Interviewer: The target is the PqqA binding protein: MASRHISVSEQSRPMLPRHAKLRFDETRQRWVILAPERVLAPDDIAVEILQLCDGARSVAAIIDTLALKYTADRAEIGADVIAMLQDLADKGFLTEAREKTP

The starting minibinder is: SRASIAEIAPGTYLYVDDDVVAILRSKIGDDEYLAIWASRDDDGVIEFGQGKAAKSVVEYYKEMVEDDPEYIAEARKSSLMSELEAFVRSLQ

Modelled complex:
Amino acid sequence: MASRHISVSEQSRPMLPRHAKLRFDETRQRWVILAPERVLAPDDIAVEILQLCDGARSVAAIIDTLALKYTADRAEIGADVIAMLQDLADKGFLTEAREKTP
Amino acid sequence: SRASIAEIAPGTYLYVDDDVVAILRSKIGDDEYLAIWASRDDDGVIEFGQGKAAKSVVEYYKEMVEDDPEYIAEARKSSLMSELEAFVRSLQ
């Protein structure tokens, strides 16, 4: 069933929903996204992306940070970042920070 | 909603953090359970949610609780637990 999901763009300021947490699983020695109804196992790059998803940083800023860190083509890393975030959004594990403009 | 009316029962798994408490309630299908949660945002607003959890998710949380018995003790201390219980009752 299709449900409401955000459409991820470079202007988005993504974060995990409050009921989902990025947590290190000490027993399994890996990162997981824990939610009451689902557990996801992101790879190392996805973890880095999600650690930057604080609801304040734009996706553009996230892409710039990672492109610089990995000395990577911005267009290529940007496509990967947006694809990963859109996949999470489609699964209901991405939301956008509430606007605080007076 | 087809949600179970049953109260939190032995074997219900809890997902706990400072601002989230959750339960896995009764079976709603062959391999599906109802997950119900309460979360608190930065402004202190409590939000409720529910969704279907597969058996594999239930098994994951069972293992996590077995590995860390204090996990349940933290859930019982959470101020969100009473809010969650009230929400669950409202689904009848």

All structures and binding effects discussed here are predicted, not measured.

The first step changes the binder's aspartate 17 to phenylalanine, alanine 22 to isoleucine, glutamate 59 to aspartate and valine 65 to phenylalanine. What happens?

Designer: The set is expected to enhance affinity and becomes the parent, the design that further replacements build on. In a loop, Phe65 reaches target Arg23 and Leu34, where valine had no stable contact. On the strands, Phe17 adds target His19 to its Lys21 contact, and Ile22 stays against target Pro36. Helix position 59 remains unengaged. Burying more nonpolar surface may help, but no replacement can be credited alone.

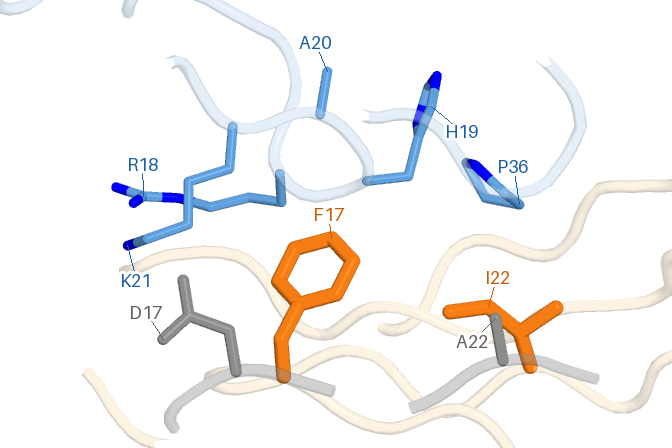
Aspartate 17 to phenylalanine and alanine 22 to isoleucine near target His19, Lys21 and Pro36, with old side chains gray, new ones orange and target residues blue. Each close-up shows one of several predicted models, with close polar atoms joined by dashes; the text follows the consensus of the predictions, so the two can differ.

Interviewer: What about alanine 3 to aspartate with tyrosine 61 to serine?

Designer: Predicted affinity hardly moves, so the parent stays. On the helix, Tyr61 lies against target Leu34 and Val39 and hydrogen-bonds to the target backbone. Serine loses all this, but a new salt bridge from binder Asp3 to target Arg23 may compensate.

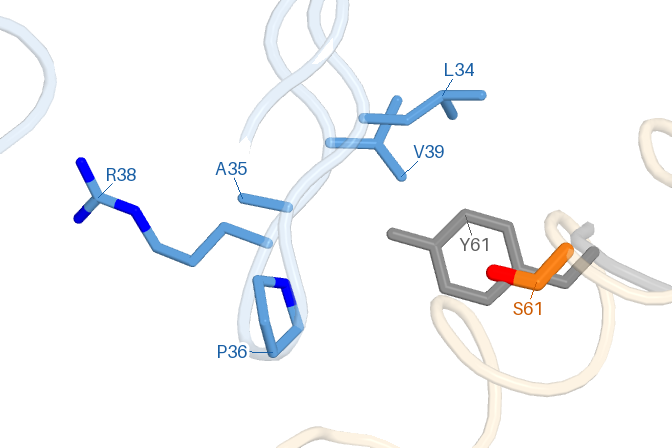
Tyrosine 61 to serine beside target Leu34, Ala35 and Val39.

Interviewer: And alanine 3 to tryptophan, aspartate 43 to tryptophan and tyrosine 61 to leucine?

Designer: These are expected to reduce affinity sharply and are dropped. No reliable binding arrangement emerges, leaving the cause uncertain. The replacements remove Asp43's charge pairing with target Lys100 and Tyr61's hydroxyl, while adding bulk to the loops.

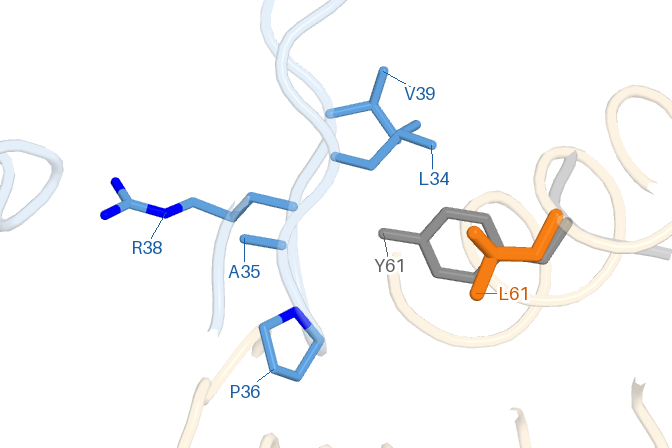
Tyrosine 61 to leucine, overlaid on the parent's pose near target Leu34 and Val39.

Interviewer: How do tryptophan 37 to isoleucine and methionine 64 to tyrosine fare?

Designer: The pair is expected to reduce affinity greatly, and its placement is uncertain. In the parent, strand residue Trp37 spans target His19, Pro36 and Glu37, while Met64 meets target Arg23, Asp25 and Leu34. Isoleucine may be too small, or tyrosine too bulky.

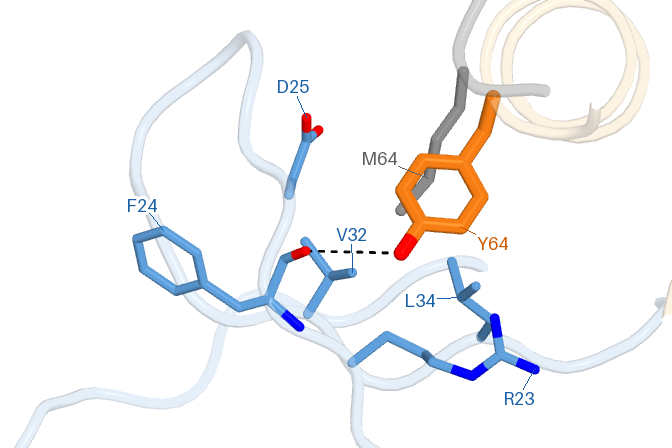
Methionine 64 to tyrosine near target Arg23, Asp25 and Leu34.

Interviewer: Take arginine 40 to lysine, aspartate 42 to leucine and aspartate 43 to glutamate.

Designer: This step is also expected to reduce affinity steeply, with no dependable structure to inspect. Leucine cannot make the salt bridge between loop residue Asp42 and target Arg18, which is one plausible cause.

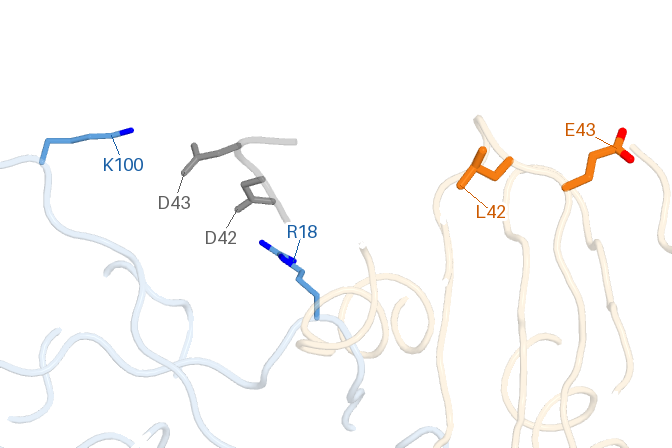
Aspartate 42 to leucine and aspartate 43 to glutamate, overlaid on the parent's pose near target Arg18 and Lys100.

Interviewer: What follows from phenylalanine 17 to tyrosine and tyrosine 61 to arginine?

Designer: They are expected to reduce affinity, so neither is kept. Both hydrogen-bond to the target backbone, but Arg61 gives up target Leu34 and Val39, and binder Trp37 loses target Glu37. Since the Ser61 variant tolerates losing Tyr61's packing, that loss alone is an incomplete explanation.

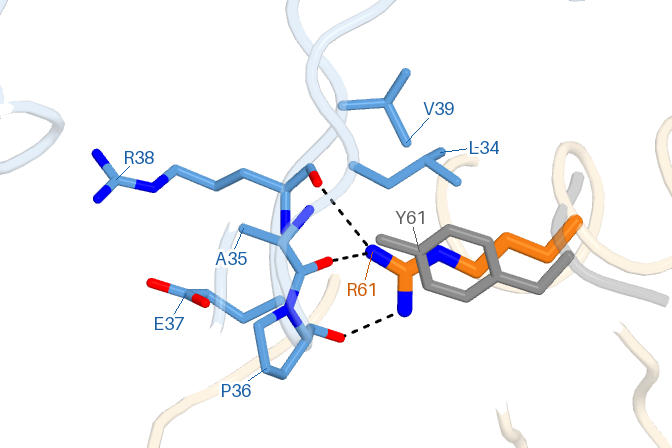
Tyrosine 61 to arginine along target Leu34 through Val39.

Interviewer: And valine 20 to phenylalanine, tryptophan 37 to glutamine and tyrosine 60 to glutamate?

Designer: Together they are expected to reduce affinity severely, and the complex cannot be modelled with confidence. The parent's helix residue Tyr60 hydrogen-bonds to target Asp25, which could repel a glutamate. Losing the broad Trp37 ring is again a suspect.

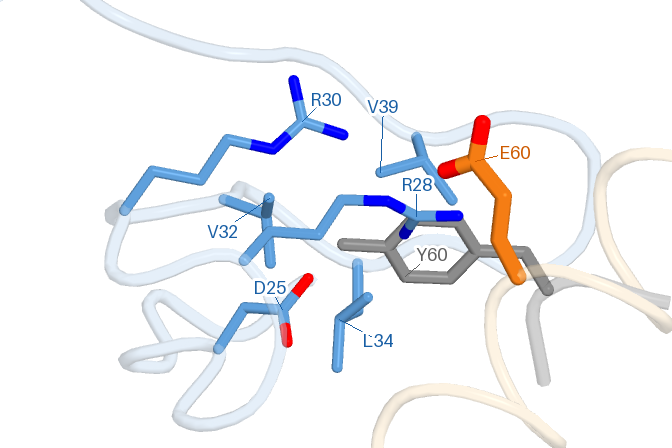
Tyrosine 60 to glutamate near target Asp25, Arg28 and Val39.

Interviewer: What about aspartate 43 to glutamate with phenylalanine 65 to isoleucine?

Designer: This pair is expected to enhance affinity and gives the new parent. Glu43 keeps the salt bridge to target Lys100 and now also rests against it, perhaps thanks to its extra length. Ile65 only grazes target Arg23 and Leu34, so its contacts do not explain the gain.

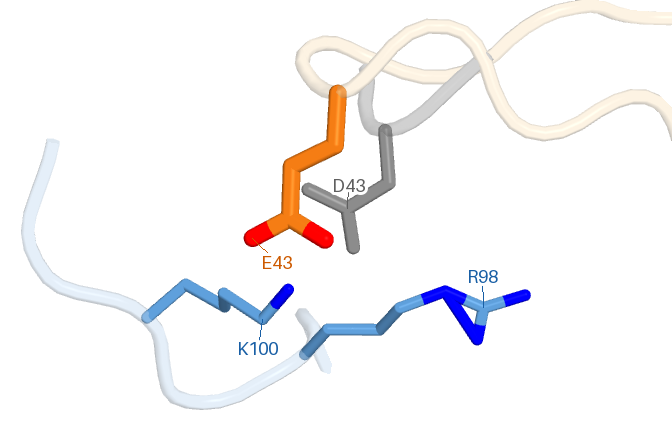
Aspartate 43 to glutamate near target Arg98 and Lys100.

Interviewer: Next come phenylalanine 17 to aspartate, leucine 24 to phenylalanine and isoleucine 65 to phenylalanine.

Designer: The combination is expected to enhance affinity, and all three carry forward. Asp17 trades contact with target Lys21 for a salt bridge to Arg23. Binder Phe24 reaches from its strand to target Pro36, where leucine had no lasting contact, and Phe65 again covers target Arg23 and Leu34. Charge pairing and an aromatic ring against proline may both contribute.

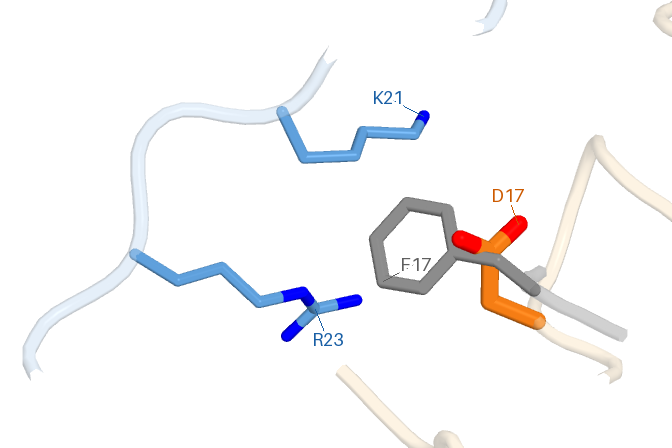
Phenylalanine 17 to aspartate near target Lys21 and Arg23.

Interviewer: How about serine 39 to tyrosine and glycine 51 to histidine?

Designer: These strand replacements are expected to reduce affinity and are left behind. Tyr39 adds target His19 to its Arg18 contact, and His51 meets target Glu37. However, binder Trp37 loses Glu37 and binder Asp41 loses Arg18, suggesting that the larger side chains displace their neighbors.

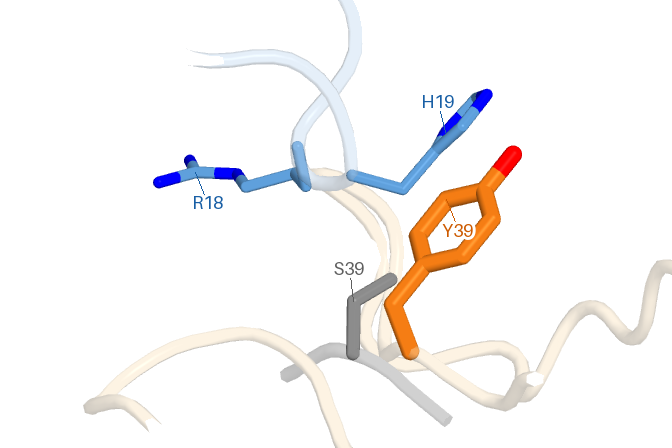
Serine 39 to tyrosine beside target Arg18 and His19.

Interviewer: And tyrosine 15 to tryptophan with phenylalanine 24 to tyrosine?

Designer: Affinity is expected to stay about level, and the parent stands. Tyr24 adds a hydrogen bond to the backbone of target Pro36, while Trp15 loses tyrosine's bond to target Arg23. The effects may cancel.

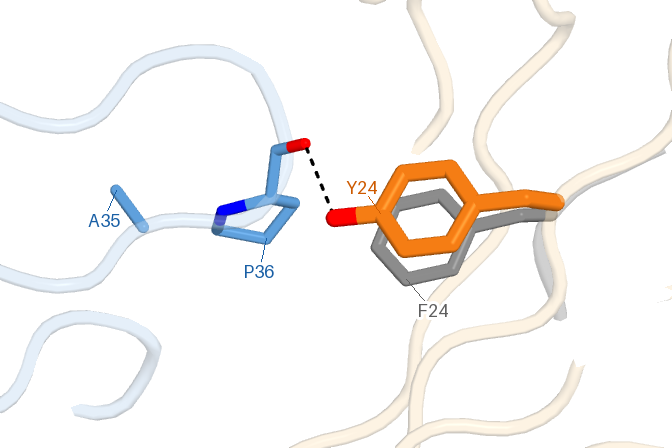
Phenylalanine 24 to tyrosine near target Ala35 and Pro36.

Interviewer: What of valine 20 to serine, glycine 51 to lysine, tyrosine 61 to methionine and glutamate 63 to histidine?

Designer: That step is expected to reduce affinity and is discarded. Met61 only brushes target Leu34 and Ala35, and His63 loses the salt bridge to target Arg28. Ser20 bonds to target Lys21 and Lys51 meets target Glu37, apparently without offsetting the looser helix contacts.

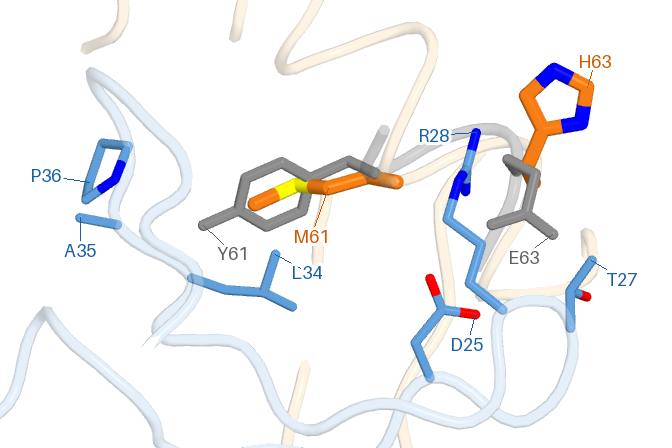
Tyrosine 61 to methionine and glutamate 63 to histidine near target Arg28, Leu34 and Ala35.

Interviewer: Consider tyrosine 15 to glutamine, aspartate 41 to glutamate and phenylalanine 65 to leucine.

Designer: They are expected to reduce affinity by a wide margin. Glu41 still touches target Arg18, but Gln15 and Leu65 disengage, and binder Asp17 and Phe24 lose target Arg23 and Pro36, respectively. The parent's contacts around Arg23 may depend on one another.

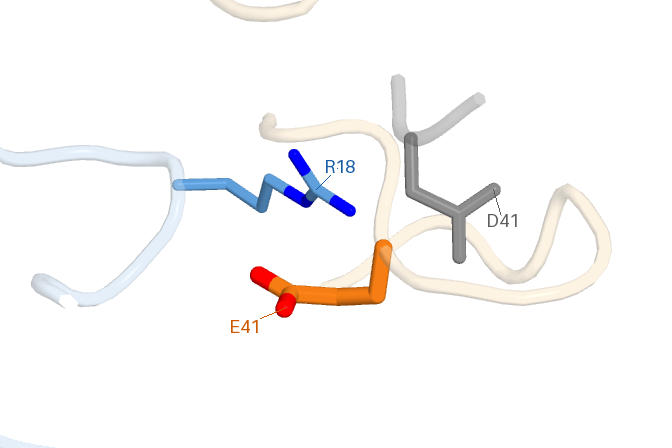
Aspartate 41 to glutamate beside target Arg18.

Interviewer: What happens with alanine 3 to leucine, alanine 35 to arginine and phenylalanine 65 to serine?

Designer: This set is expected to reduce affinity heavily, so the parent remains. Leu3 meets target Arg23, and binder Arg35 bonds to the backbone of target Pro36 and Glu37. Yet Ser65 lets go, binder Tyr15 and Asp17 lose Arg23, and binder Phe24 loses Pro36, which probably outweighs those additions.

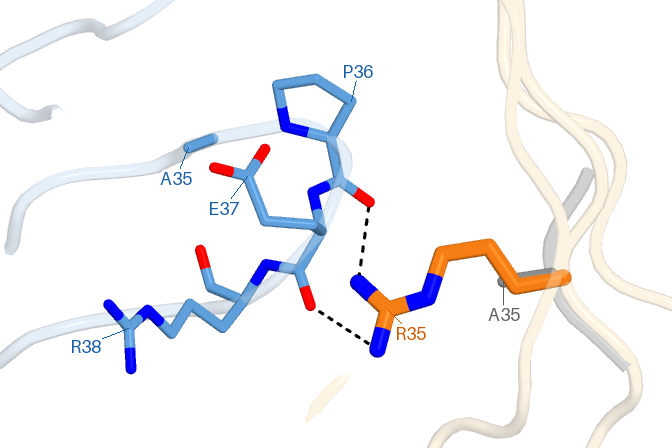
Alanine 35 to arginine near target Pro36 and Glu37, with the parent overlaid on the new pose.

Interviewer: And tyrosine 15 to phenylalanine, arginine 40 to glutamate, lysine 52 to leucine and tyrosine 61 to phenylalanine?

Designer: Little change in affinity is predicted, and none is adopted. Both tyrosines' hydrogen bonds disappear, but Phe61 still lies against target Leu34 and Ala35, suggesting the hydroxyls are dispensable here. Binder positions 40 and 52 remain peripheral.

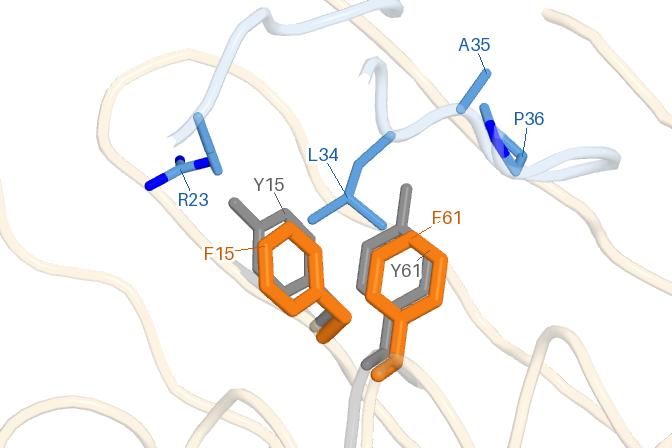
Tyrosine 61 to phenylalanine and tyrosine 15 to phenylalanine near target Arg23, Leu34 and Ala35.

Interviewer: How do serine 26 to valine and lysine 55 to glutamate compare?

Designer: They are expected to leave affinity much the same, so the parent is retained. Neither position holds a steady contact with the target, before or after.

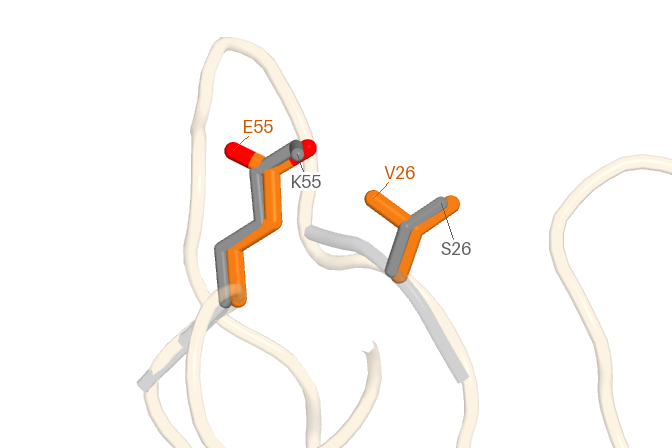
Serine 26 to valine and lysine 55 to glutamate, with no target residue close enough to draw.

Interviewer: What about valine 20 to methionine and alanine 53 to serine?

Designer: Expected affinity is essentially unchanged, and neither is kept. Met20 extends from target His19 to Lys21, and Ser53 bonds to the backbone of target Pro36. The contacts do not explain why these additions bring no gain.

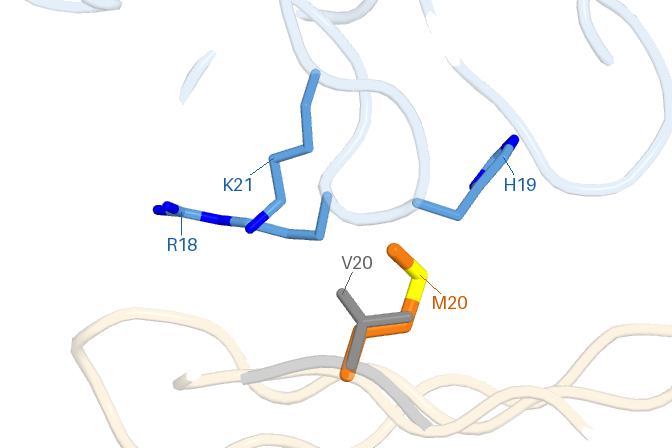
Valine 20 to methionine near target Arg18, His19 and Lys21.

Interviewer: Which design comes out best overall?

Designer: It is this one: SRASIAEIAPGTYLYVDDDVVIIFRSKIGDDEYLAIWASRDDEGVIEFGQGKAAKSVVDYYKEMFEDDPEYIAEARKSSLMSELEAFVRSLQ

It carries alanine 22 to isoleucine, leucine 24 to phenylalanine, aspartate 43 to glutamate, glutamate 59 to aspartate and valine 65 to phenylalanine. Together these are expected to enhance affinity greatly over the start, with a confidently modelled interface.

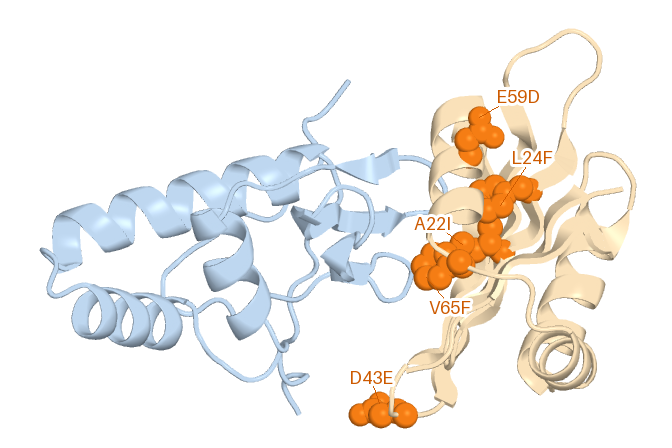
The final complex, with the target pale blue, the binder pale orange and side chains that differ from the start as orange spheres.

Interviewer: So what does this target want from a binder?

Designer: The predictions favor nonpolar strand residues around target Pro36: binder Ile22, Phe24 and Trp37, the last also reaching target His19 and Glu37. They favor aromatic rings along and just past the helix, with Tyr60 at target Asp25, tyrosine or phenylalanine at 61 against target Leu34, and Phe65 across target Arg23 and Leu34. Acidic side chains suit the basic surroundings, pairing binder Asp17, Asp19 and Glu63 with target Arg23, Lys21 and Arg28, respectively.

The predictions disfavor variants that shrink binder Trp37, remove the acids at 42, 43 or 63, crowd positions 39 and 51, or dismantle the contacts around target Arg23. Extra hydrogen bonds do not reliably help. Because every step combines replacements, each single-position preference remains an inference.